Edits to a minibinder against a cobalamin adenosyltransferase-like domain-containing protein

The target is a cobalamin adenosyltransferase-like domain-containing protein from Bacteroidota, possibly a single domain of it. Its binding site spans helical surfaces, neighbouring strands and several loops. The binder has 72 residues and presents a helix and a three-stranded sheet. All structures and changes in binding described here are computed, not measured.

Target sequence: MAEQQLLGIGSRVKHPAYGDGVVIRLHKVAYDVCFMVYGIKQVGKEYDKWEIIDAVPAEEGVSFNEIEKSLIKVLRNFSDLQEITELGNRWEGGKLILEPGDPAKAKEMPIESFFHKIVMVRDRLRVMEQRINSSNLNDEEKVNLQQYITRIYGSLTSFNVLFKYKEDHFKGTKS

Starting binder sequence: DEMDFEREAYVPNERRAKALKEAVRVMAENIQERLDSEGMSDYRVYLRFKEEYDPELKQVIVYVFFRIKKQQ

Modelled complex:
Amino acid sequence: MAEQQLLGIGSRVKHPAYGDGVVIRLHKVAYDVCFMVYGIKQVGKEYDKWEIIDAVPAEEGVSFNEIEKSLIKVLRNFSDLQEITELGNRWEGGKLILEPGDPAKAKEMPIESFFHKIVMVRDRLRVMEQRINSSNLNDEEKVNLQQYITRIYGSLTSFNVLFKYKEDHFKGTKS
Amino acid sequence: DEMDFEREAYVPNERRAKALKEAVRVMAENIQERLDSEGMSDYRVYLRFKEEYDPELKQVIVYVFFRIKKQQ
């Protein structure tokens, strides 16, 4: 193999001329890269004058979990408001197993996929808080609604063990 | 056996929303091509978007519905 690491779809780069971009398609000898300011440009796979911000490994086959990861990375590249929330290292590659109480087959999903759902709930709750705060509701109504959200955060603290950093933990009132 | 992905992205303007949708459409085409080449041509990629504007955040919300499902 004479080539550098092959970038997969969702990889983030910073080009000296075009700025920030995300890889969206692989061709035989080039990438299609969507740059925030300049749109889609082809960049040769041998090009080495850019900074690789976040590399996604190129896939040889089809993995639904890796496709989901790539979609998340692409969406995050286009959304400047979402902070990066990291899964604790010990959970990488792990599985969530839901075992039924009867002889039915257990359901499995990657812990990373489950974690993504938890973070999505948090992000949606944060938007709800902003909408409550900027609403025409009176102060008592705003406080009442915020208390439900605080109790929801409290219920979610059980999942704090998944987060890499304590700064990302849920904080709330237990119900 | 299937993949079902639903997520919203908050983007600053319509130009960014259009770029996001184009990027995901290109990804969907590439994934379908890979499914076909890997002998999984009985799987189909479905992709749909919804948009709305949030006047309080002054942002465009792009809802992405992405599914890979085995055809009958």

Each mutant is built on the running best, initially the starting binder. Edited residues always belong to the binder, and the residues they contact belong to the target.

1. Met3→Leu alters the first strand, where methionine rests against the target's Phe64, Ile67 and Glu68. Set against the running best, this mutant is predicted to be a stronger binder. Leucine keeps the same partners, while binder Leu57 gains contact with target Gln130 and Arg131, and binder Glu29 and Glu56 lose polar contacts. The contacts give no clear explanation, though a less flexible side chain may help. The edit is carried forward.

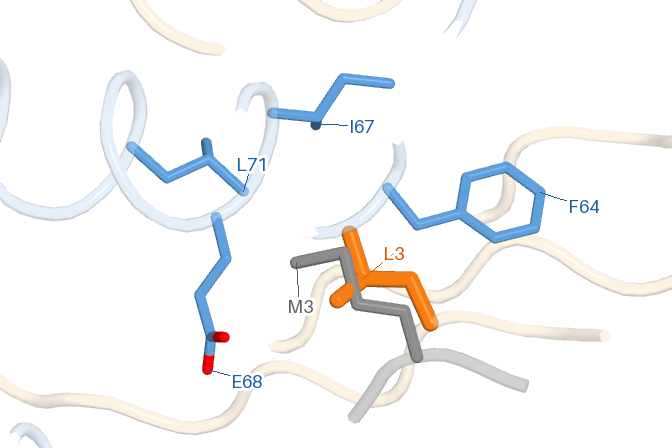
Met3→Leu beside target Phe64, Ile67, Glu68 and Leu71, with the old side chain gray, the new one orange and target residues blue. The close-ups each come from a single predicted structure, whose polar contacts are dashed; the text follows the consensus of the predictions, so the two can differ.

2. Glu56→Val replaces a loop residue that only grazes the target's Arg131 and Ser134. Predicted binding after the edit is about the same. Valine lies against Arg131, and binder Leu57 reaches target Val127. The glutamate has little to lose in this model, and the new contacts apparently add little. The running best stands.

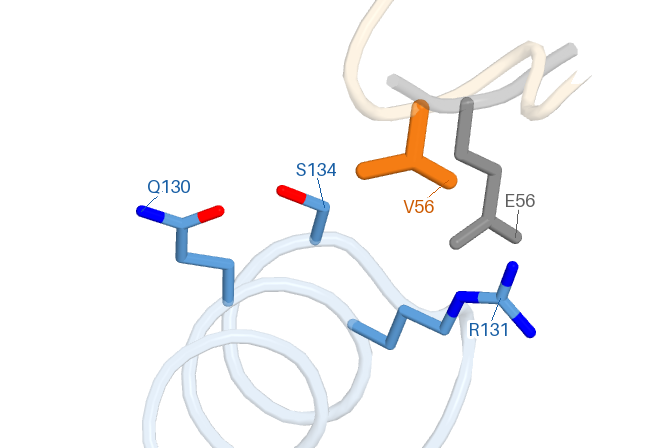
Glu56→Val with target Gln130, Arg131 and Ser134.

3. Glu2→Arg, Tyr10→His and Leu20→Phe are made together. Glu2 brushes the target's Phe64; Tyr10 hydrogen-bonds through its backbone to Ser79 and Asp80 and contacts Leu81 and Val127; helical Leu20 sits against Leu75 and Phe78. With these edits in place, the binder is predicted to underperform the running best by a wide margin. No reliable bound arrangement emerges. Crowding at position 20 or lost nonpolar contact at position 10 could contribute, but neither is isolated. The set is discarded.

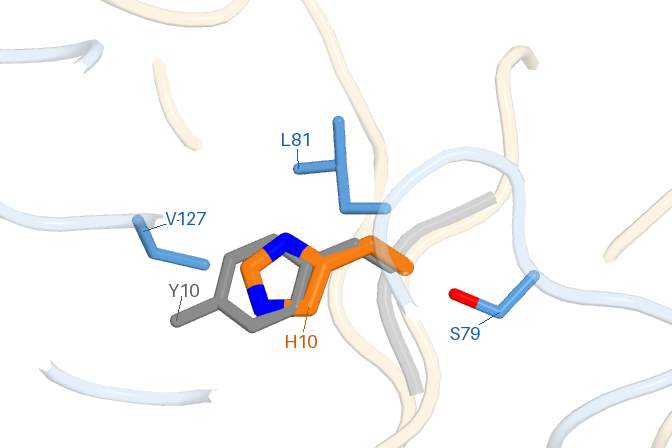
Tyr10→His, overlaid on the earlier design's pose, with target Ser79, Leu81 and Val127.

4. Gln59→Leu changes a third-strand residue at the fringe of the target's Asp80 and Leu81. With this edit, the modelled association seems to hold. Leucine settles against Leu81, while binder Met40 loses target Val62. A nonpolar contact at this edge appears to bring no net benefit, and Gln59 stays.

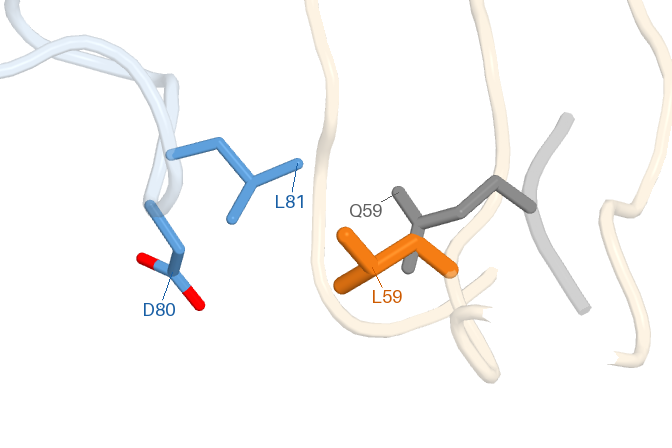
Gln59→Leu with target Asp80 and Leu81.

5. Arg34→Thr shortens a helix residue that hydrogen-bonds to the backbone of the target's Gly61. The mutant is predicted to be a roughly equivalent binder to the running best. Threonine loses the bond and scarcely reaches Gly61 and Val62. The bond probably contributes little, as is common when water can supply a substitute. The edit is not kept.

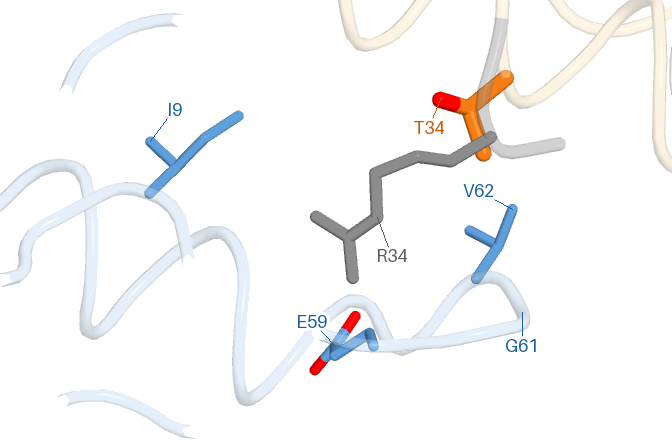
Arg34→Thr with target Ile9, Glu59, Gly61 and Val62.

6. Glu6→Asp, Val24→Ala and Asn30→Leu are combined. Glu6, in the first strand, has no persistent partner; in the helix, Val24 lightly touches the target's Leu71, Val74 and Leu75, and Asn30 lies against Arg25. Predicted binding after these edits is much weaker. The mutant cannot be placed on the target with confidence, so the cause is unresolved. Aspartate suits strands poorly and alanine may leave a gap, either of which could disturb the binder's fold. The running best is unchanged.

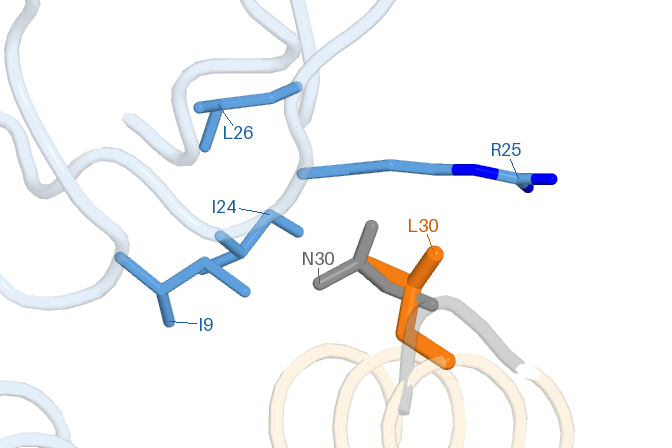
Asn30→Leu with target Ile9, Ile24, Arg25 and Leu26.

7. Tyr10→Met, Gln59→Arg and Phe66→Trp all alter the sheet. Tyr10 bonds through its backbone to the target's Ser79 and Asp80 and contacts Leu81 and Val127, Gln59 skims Asp80 and Leu81, and Phe66 meets Leu71. With these in place, the binder is predicted to underperform the running best. Met10 keeps the backbone bonds but loses the nonpolar contacts, Arg59 forms a salt bridge with Asp80, and Trp66 still meets Leu71. Binder Glu8 loses its salt bridge to target Arg124. The losses may outweigh the new charge pair, and the set is dropped.

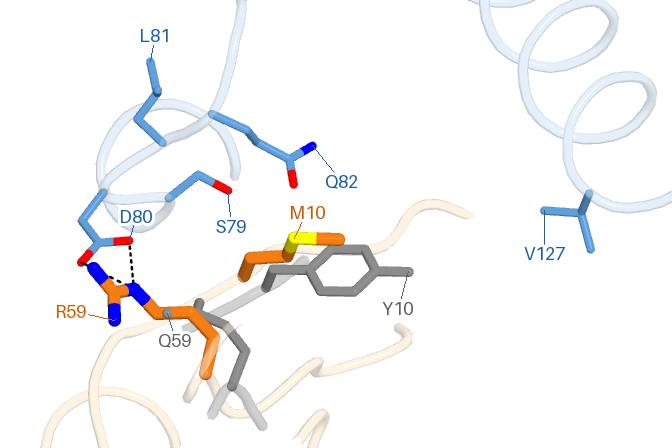
Tyr10→Met and Gln59→Arg with target Ser79, Asp80, Leu81 and Val127.

8. Ala19→Leu enlarges a helix residue whose methyl group touches the target's Phe78. With this edit, the modelled association seems to improve greatly. Leucine retains Phe78 and extends to Cys34, Met36 and Gly39. Binder Arg15 also gains a hydrogen bond to the target's Met36 backbone and contact with Val37. Leucine probably fills a nonpolar hollow that alanine leaves mostly empty. This mutant becomes the running best.

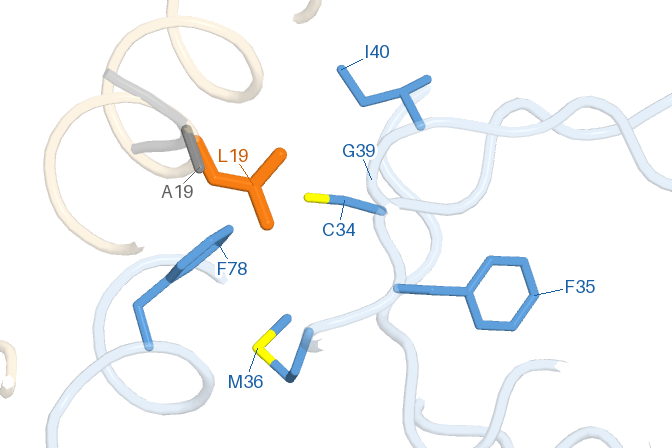
Ala19→Leu with target Cys34, Met36, Gly39 and Phe78.

9. Ala23→Gly, one helical turn along, removes a methyl group lying against the target's Ile24, Cys34 and Phe78. Set against the running best, the mutant is predicted to be a weaker binder. Glycine makes only glancing contact, and binder Leu19 loses target Cys34 and Phe78. A small cavity and a more flexible helix could together loosen the whole patch. Ala23 is retained.

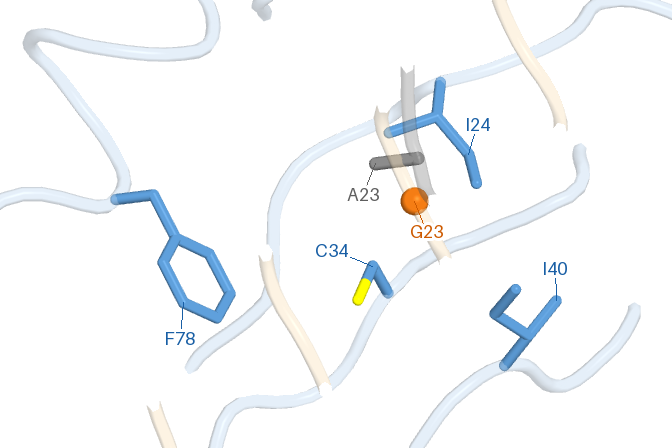
Ala23→Gly with target Ile24, Cys34, Ile40 and Phe78.

10. Leu19→Phe, Glu22→Gln and Arg34→Lys all lie in the helix. Leu19 contacts the target's Cys34, Met36, Gly39 and Phe78, Glu22 rests on Ile40, and Arg34 bonds to the backbone of Glu59 and Gly61. Predicted binding after these edits is weaker. Phe19 lies instead against Val37, Tyr38 and Gly39, Gln22 hardly reaches Ile40, and Lys34 keeps only the Glu59 bond. Binder Arg15 loses its hold on the target's Met36 and Val37. The ring may be too bulky for the hollow, although the other edits could share the blame. None is kept.

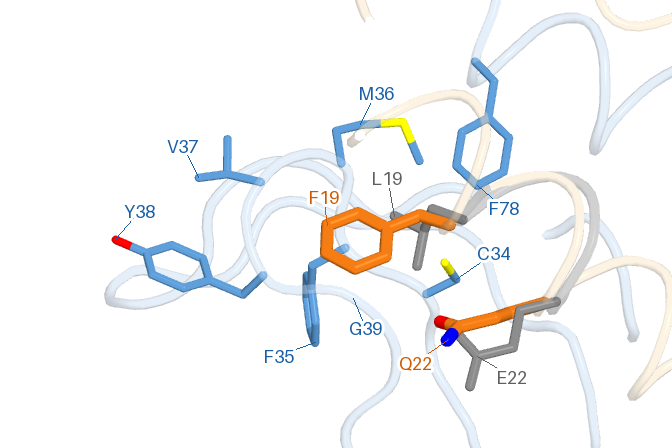
Leu19→Phe and Glu22→Gln with target Cys34, Met36, Val37, Tyr38, Gly39 and Phe78.

11. Glu2→Ala, Met27→Phe and Asn30→His are introduced together. Glu2 brushes the target's Phe64; in the helix, Met27 contacts Ile24, Ser70, Leu71 and Val74, and Asn30 contacts Arg25. With these in place, the binder is predicted to outperform the running best. Ala2 meets Phe64, Phe27 lies against Ile9, Ile67, Ser70 and Leu71, and His30 spans Ile9, Arg25 and Leu26. Binder Glu29 regains a salt bridge with target Arg25. The rings plausibly cover this largely nonpolar surface better, but the credit belongs to the set, which is carried forward.

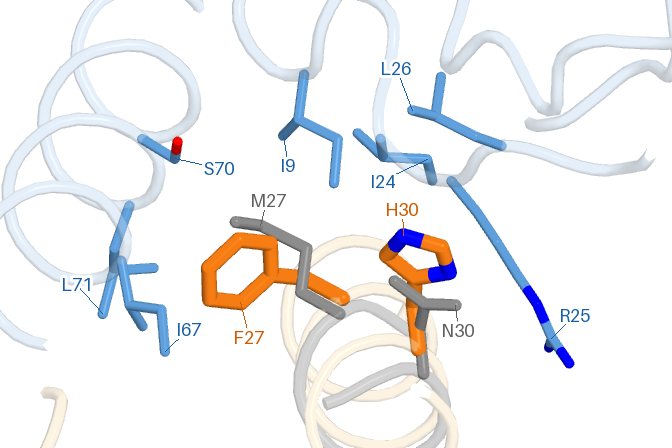
Met27→Phe and Asn30→His with target Ile9, Arg25, Leu26, Ile67, Ser70 and Leu71.

12. Leu19→Lys, Glu22→Phe and Phe66→His are combined. Leu19 sits among the target's Cys34, Met36 and Phe78, Glu22 on Ile40, and Phe66 against Ile67 and Leu71. With these edits, the modelled association seems to deteriorate sharply. Lys19 hydrogen-bonds to the backbone of Met36 and Val37 but leaves Cys34 and Phe78. Phe22 keeps Ile40, and His66 keeps only Leu71. Polar groups at positions 19 and 66 probably fail to replace the lost hydrophobic packing. The running best stands.

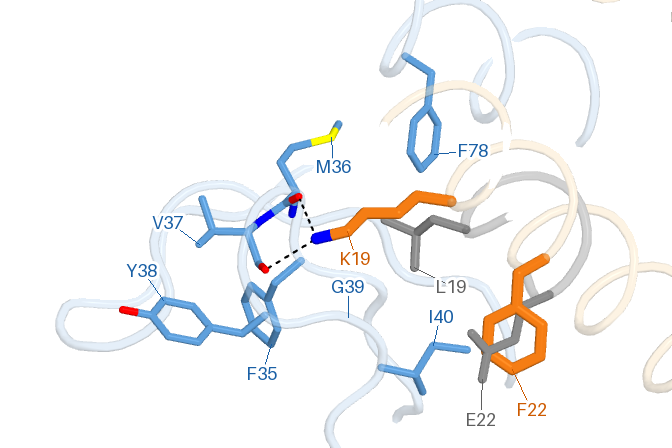
Leu19→Lys and Glu22→Phe with target Met36, Val37, Ile40 and Phe78.

13. Ala2→Met, Arg7→Asn and Arg34→Lys form this mutant. Ala2 touches the target's Phe64, first-strand Arg7 grazes Ile72 and His116, and Arg34 lies on Val62. The mutant is predicted to be a weaker binder than the running best. Met2 and Asn7 make only marginal contacts, whereas Lys34 adds hydrogen bonds to the backbone of Glu59 and Gly61. The contacts do not readily account for the decline, and the set is discarded.

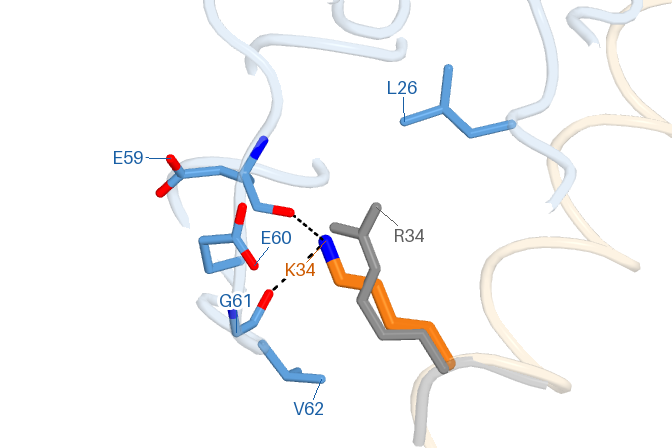
Arg34→Lys with target Glu59, Gly61 and Val62.

14. Asp54→Met replaces a second-strand residue that forms a salt bridge with the target's Arg131. Predicted binding after the edit is weaker. Methionine lies against Arg131, as does binder Glu56, but the salt bridge is gone. Because this edit is made alone, it suggests that the charge pair is worth more here than nonpolar contact. Asp54 stays.

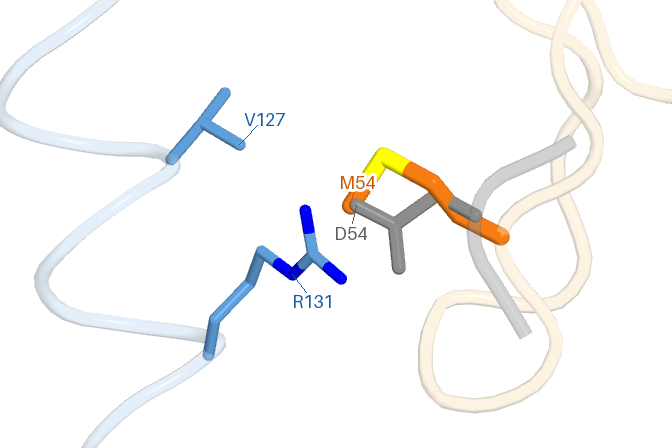
Asp54→Met with target Val127 and Arg131.

15. Leu3→Gln puts a polar side chain where leucine contacts the target's Ile67 and Glu68. With it in place, the binder is predicted to roughly match the running best. Glutamine meets Phe64 instead. Binder Phe5 shifts from target Leu71 and Ile72 to Phe64 and Ile67, and binder Arg7 forms a salt bridge with target Glu68. The strand seems to compensate by repositioning. Leu3 is retained.

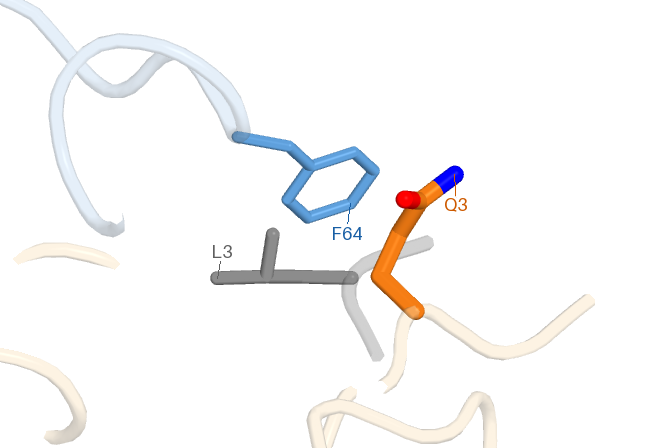
Leu3→Gln with target Phe64, the old binder overlaid on the new pose.

16. Leu20→Gln, Glu22→Arg and Glu33→Tyr all alter the helix. Leu20 sits against the target's Leu75 and Phe78, Glu22 rests on Ile40, and Glu33 forms a salt bridge with Arg25. With these edits, the modelled association seems to deteriorate greatly. Gln20 keeps its neighbours and bonds to the Leu75 backbone, Arg22 stays on Ile40, and Tyr33 finds no lasting partner. Burying a polar amide and losing the salt bridge are both plausible costs. The set is not kept.

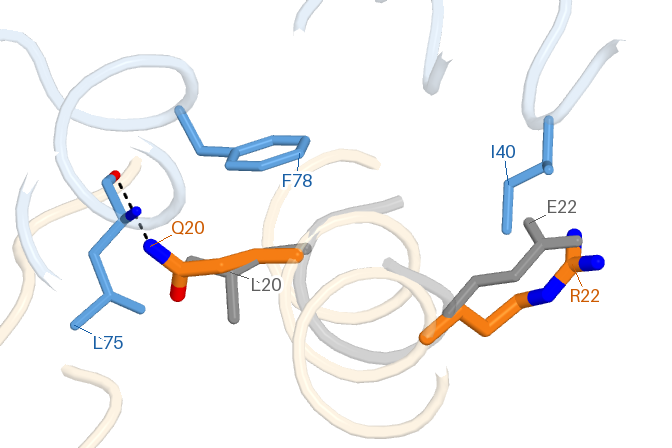
Leu20→Gln and Glu22→Arg with target Ile40, Leu75 and Phe78.

17. Glu56→Val is made again, now in a design where the glutamate hydrogen-bonds to the target's Ser134. Set against the running best, the mutant is predicted to be a weaker binder. Valine touches Arg131 and Ser134 but cannot make that bond. This may explain the difference from mutant 2, where there was no such bond to lose. Glu56 stays.

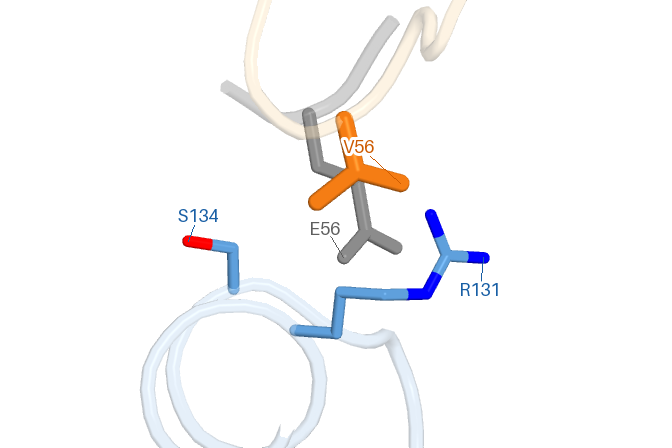
Glu56→Val with target Arg131 and Ser134.

18. Arg16→Ser shortens a helix residue that contacts the target's Met36 and Phe78 and bonds to the Phe78 backbone. Predicted binding after the edit is about the same. Serine barely reaches Phe78, so the arginine's contacts appear dispensable, perhaps because they only offset the cost of ordering a long side chain. The running best is unchanged.

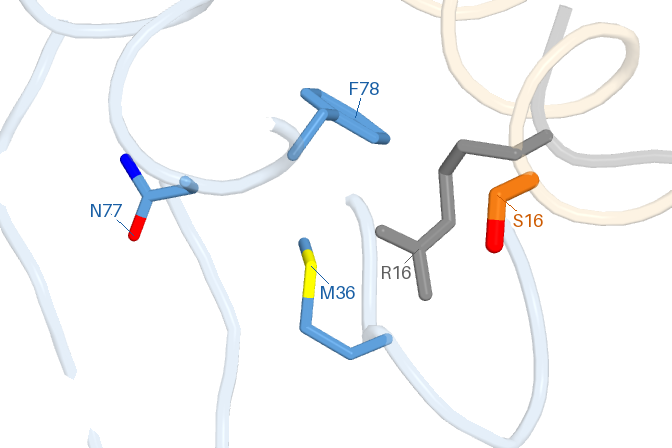
Arg16→Ser with target Met36, Asn77 and Phe78.

The best design overall is mutant 11, which carries Glu2→Ala, Met3→Leu, Ala19→Leu, Met27→Phe and Asn30→His. It has a confidently modelled interface and is predicted to bind far better than the starting binder.

Final binder sequence: DALDFEREAYVPNERRAKLLKEAVRVFAEHIQERLDSEGMSDYRVYLRFKEEYDPELKQVIVYVFFRIKKQQ

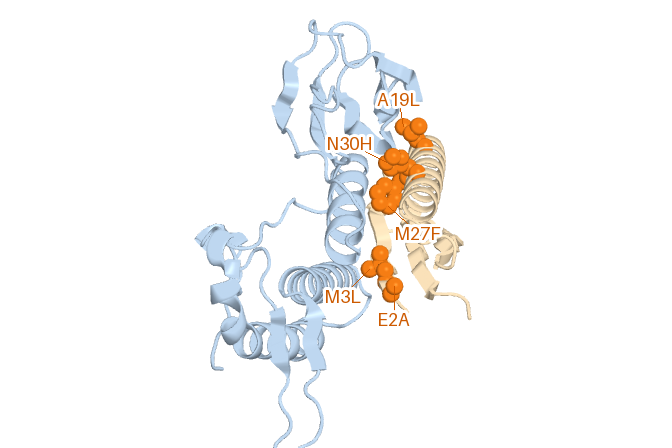
The final complex, with the target pale blue, the binder pale orange and the side chains that differ from the start as orange spheres.

Against this target, the predictions favor a closely fitted nonpolar helix face. The clearest preferences are leucine at binder position 19, against target Cys34, Met36 and Phe78, and alanine over glycine at 23. Rings at 27 and 30, covering the surface around target Ile9, are favored as part of a set with Ala2. Binder Leu20, Tyr10 and Phe66 supply further hydrophobic contact and seem worth keeping, although they are replaced only in combinations.

Around this core, the predictions favor binder Asp54 opposite target Arg131, and Glu56 where it can bond to target Ser134. Binder positions 3, 16, 34 and 59 each tolerate a quite different side chain. The changes to avoid are glycine at 23, nonpolar replacements for those acidic contacts and, less certainly, bulky aromatic or polar residues at 19 and 20. New hydrogen bonds or salt bridges are not predicted to rescue mutants that give up nonpolar packing at the core.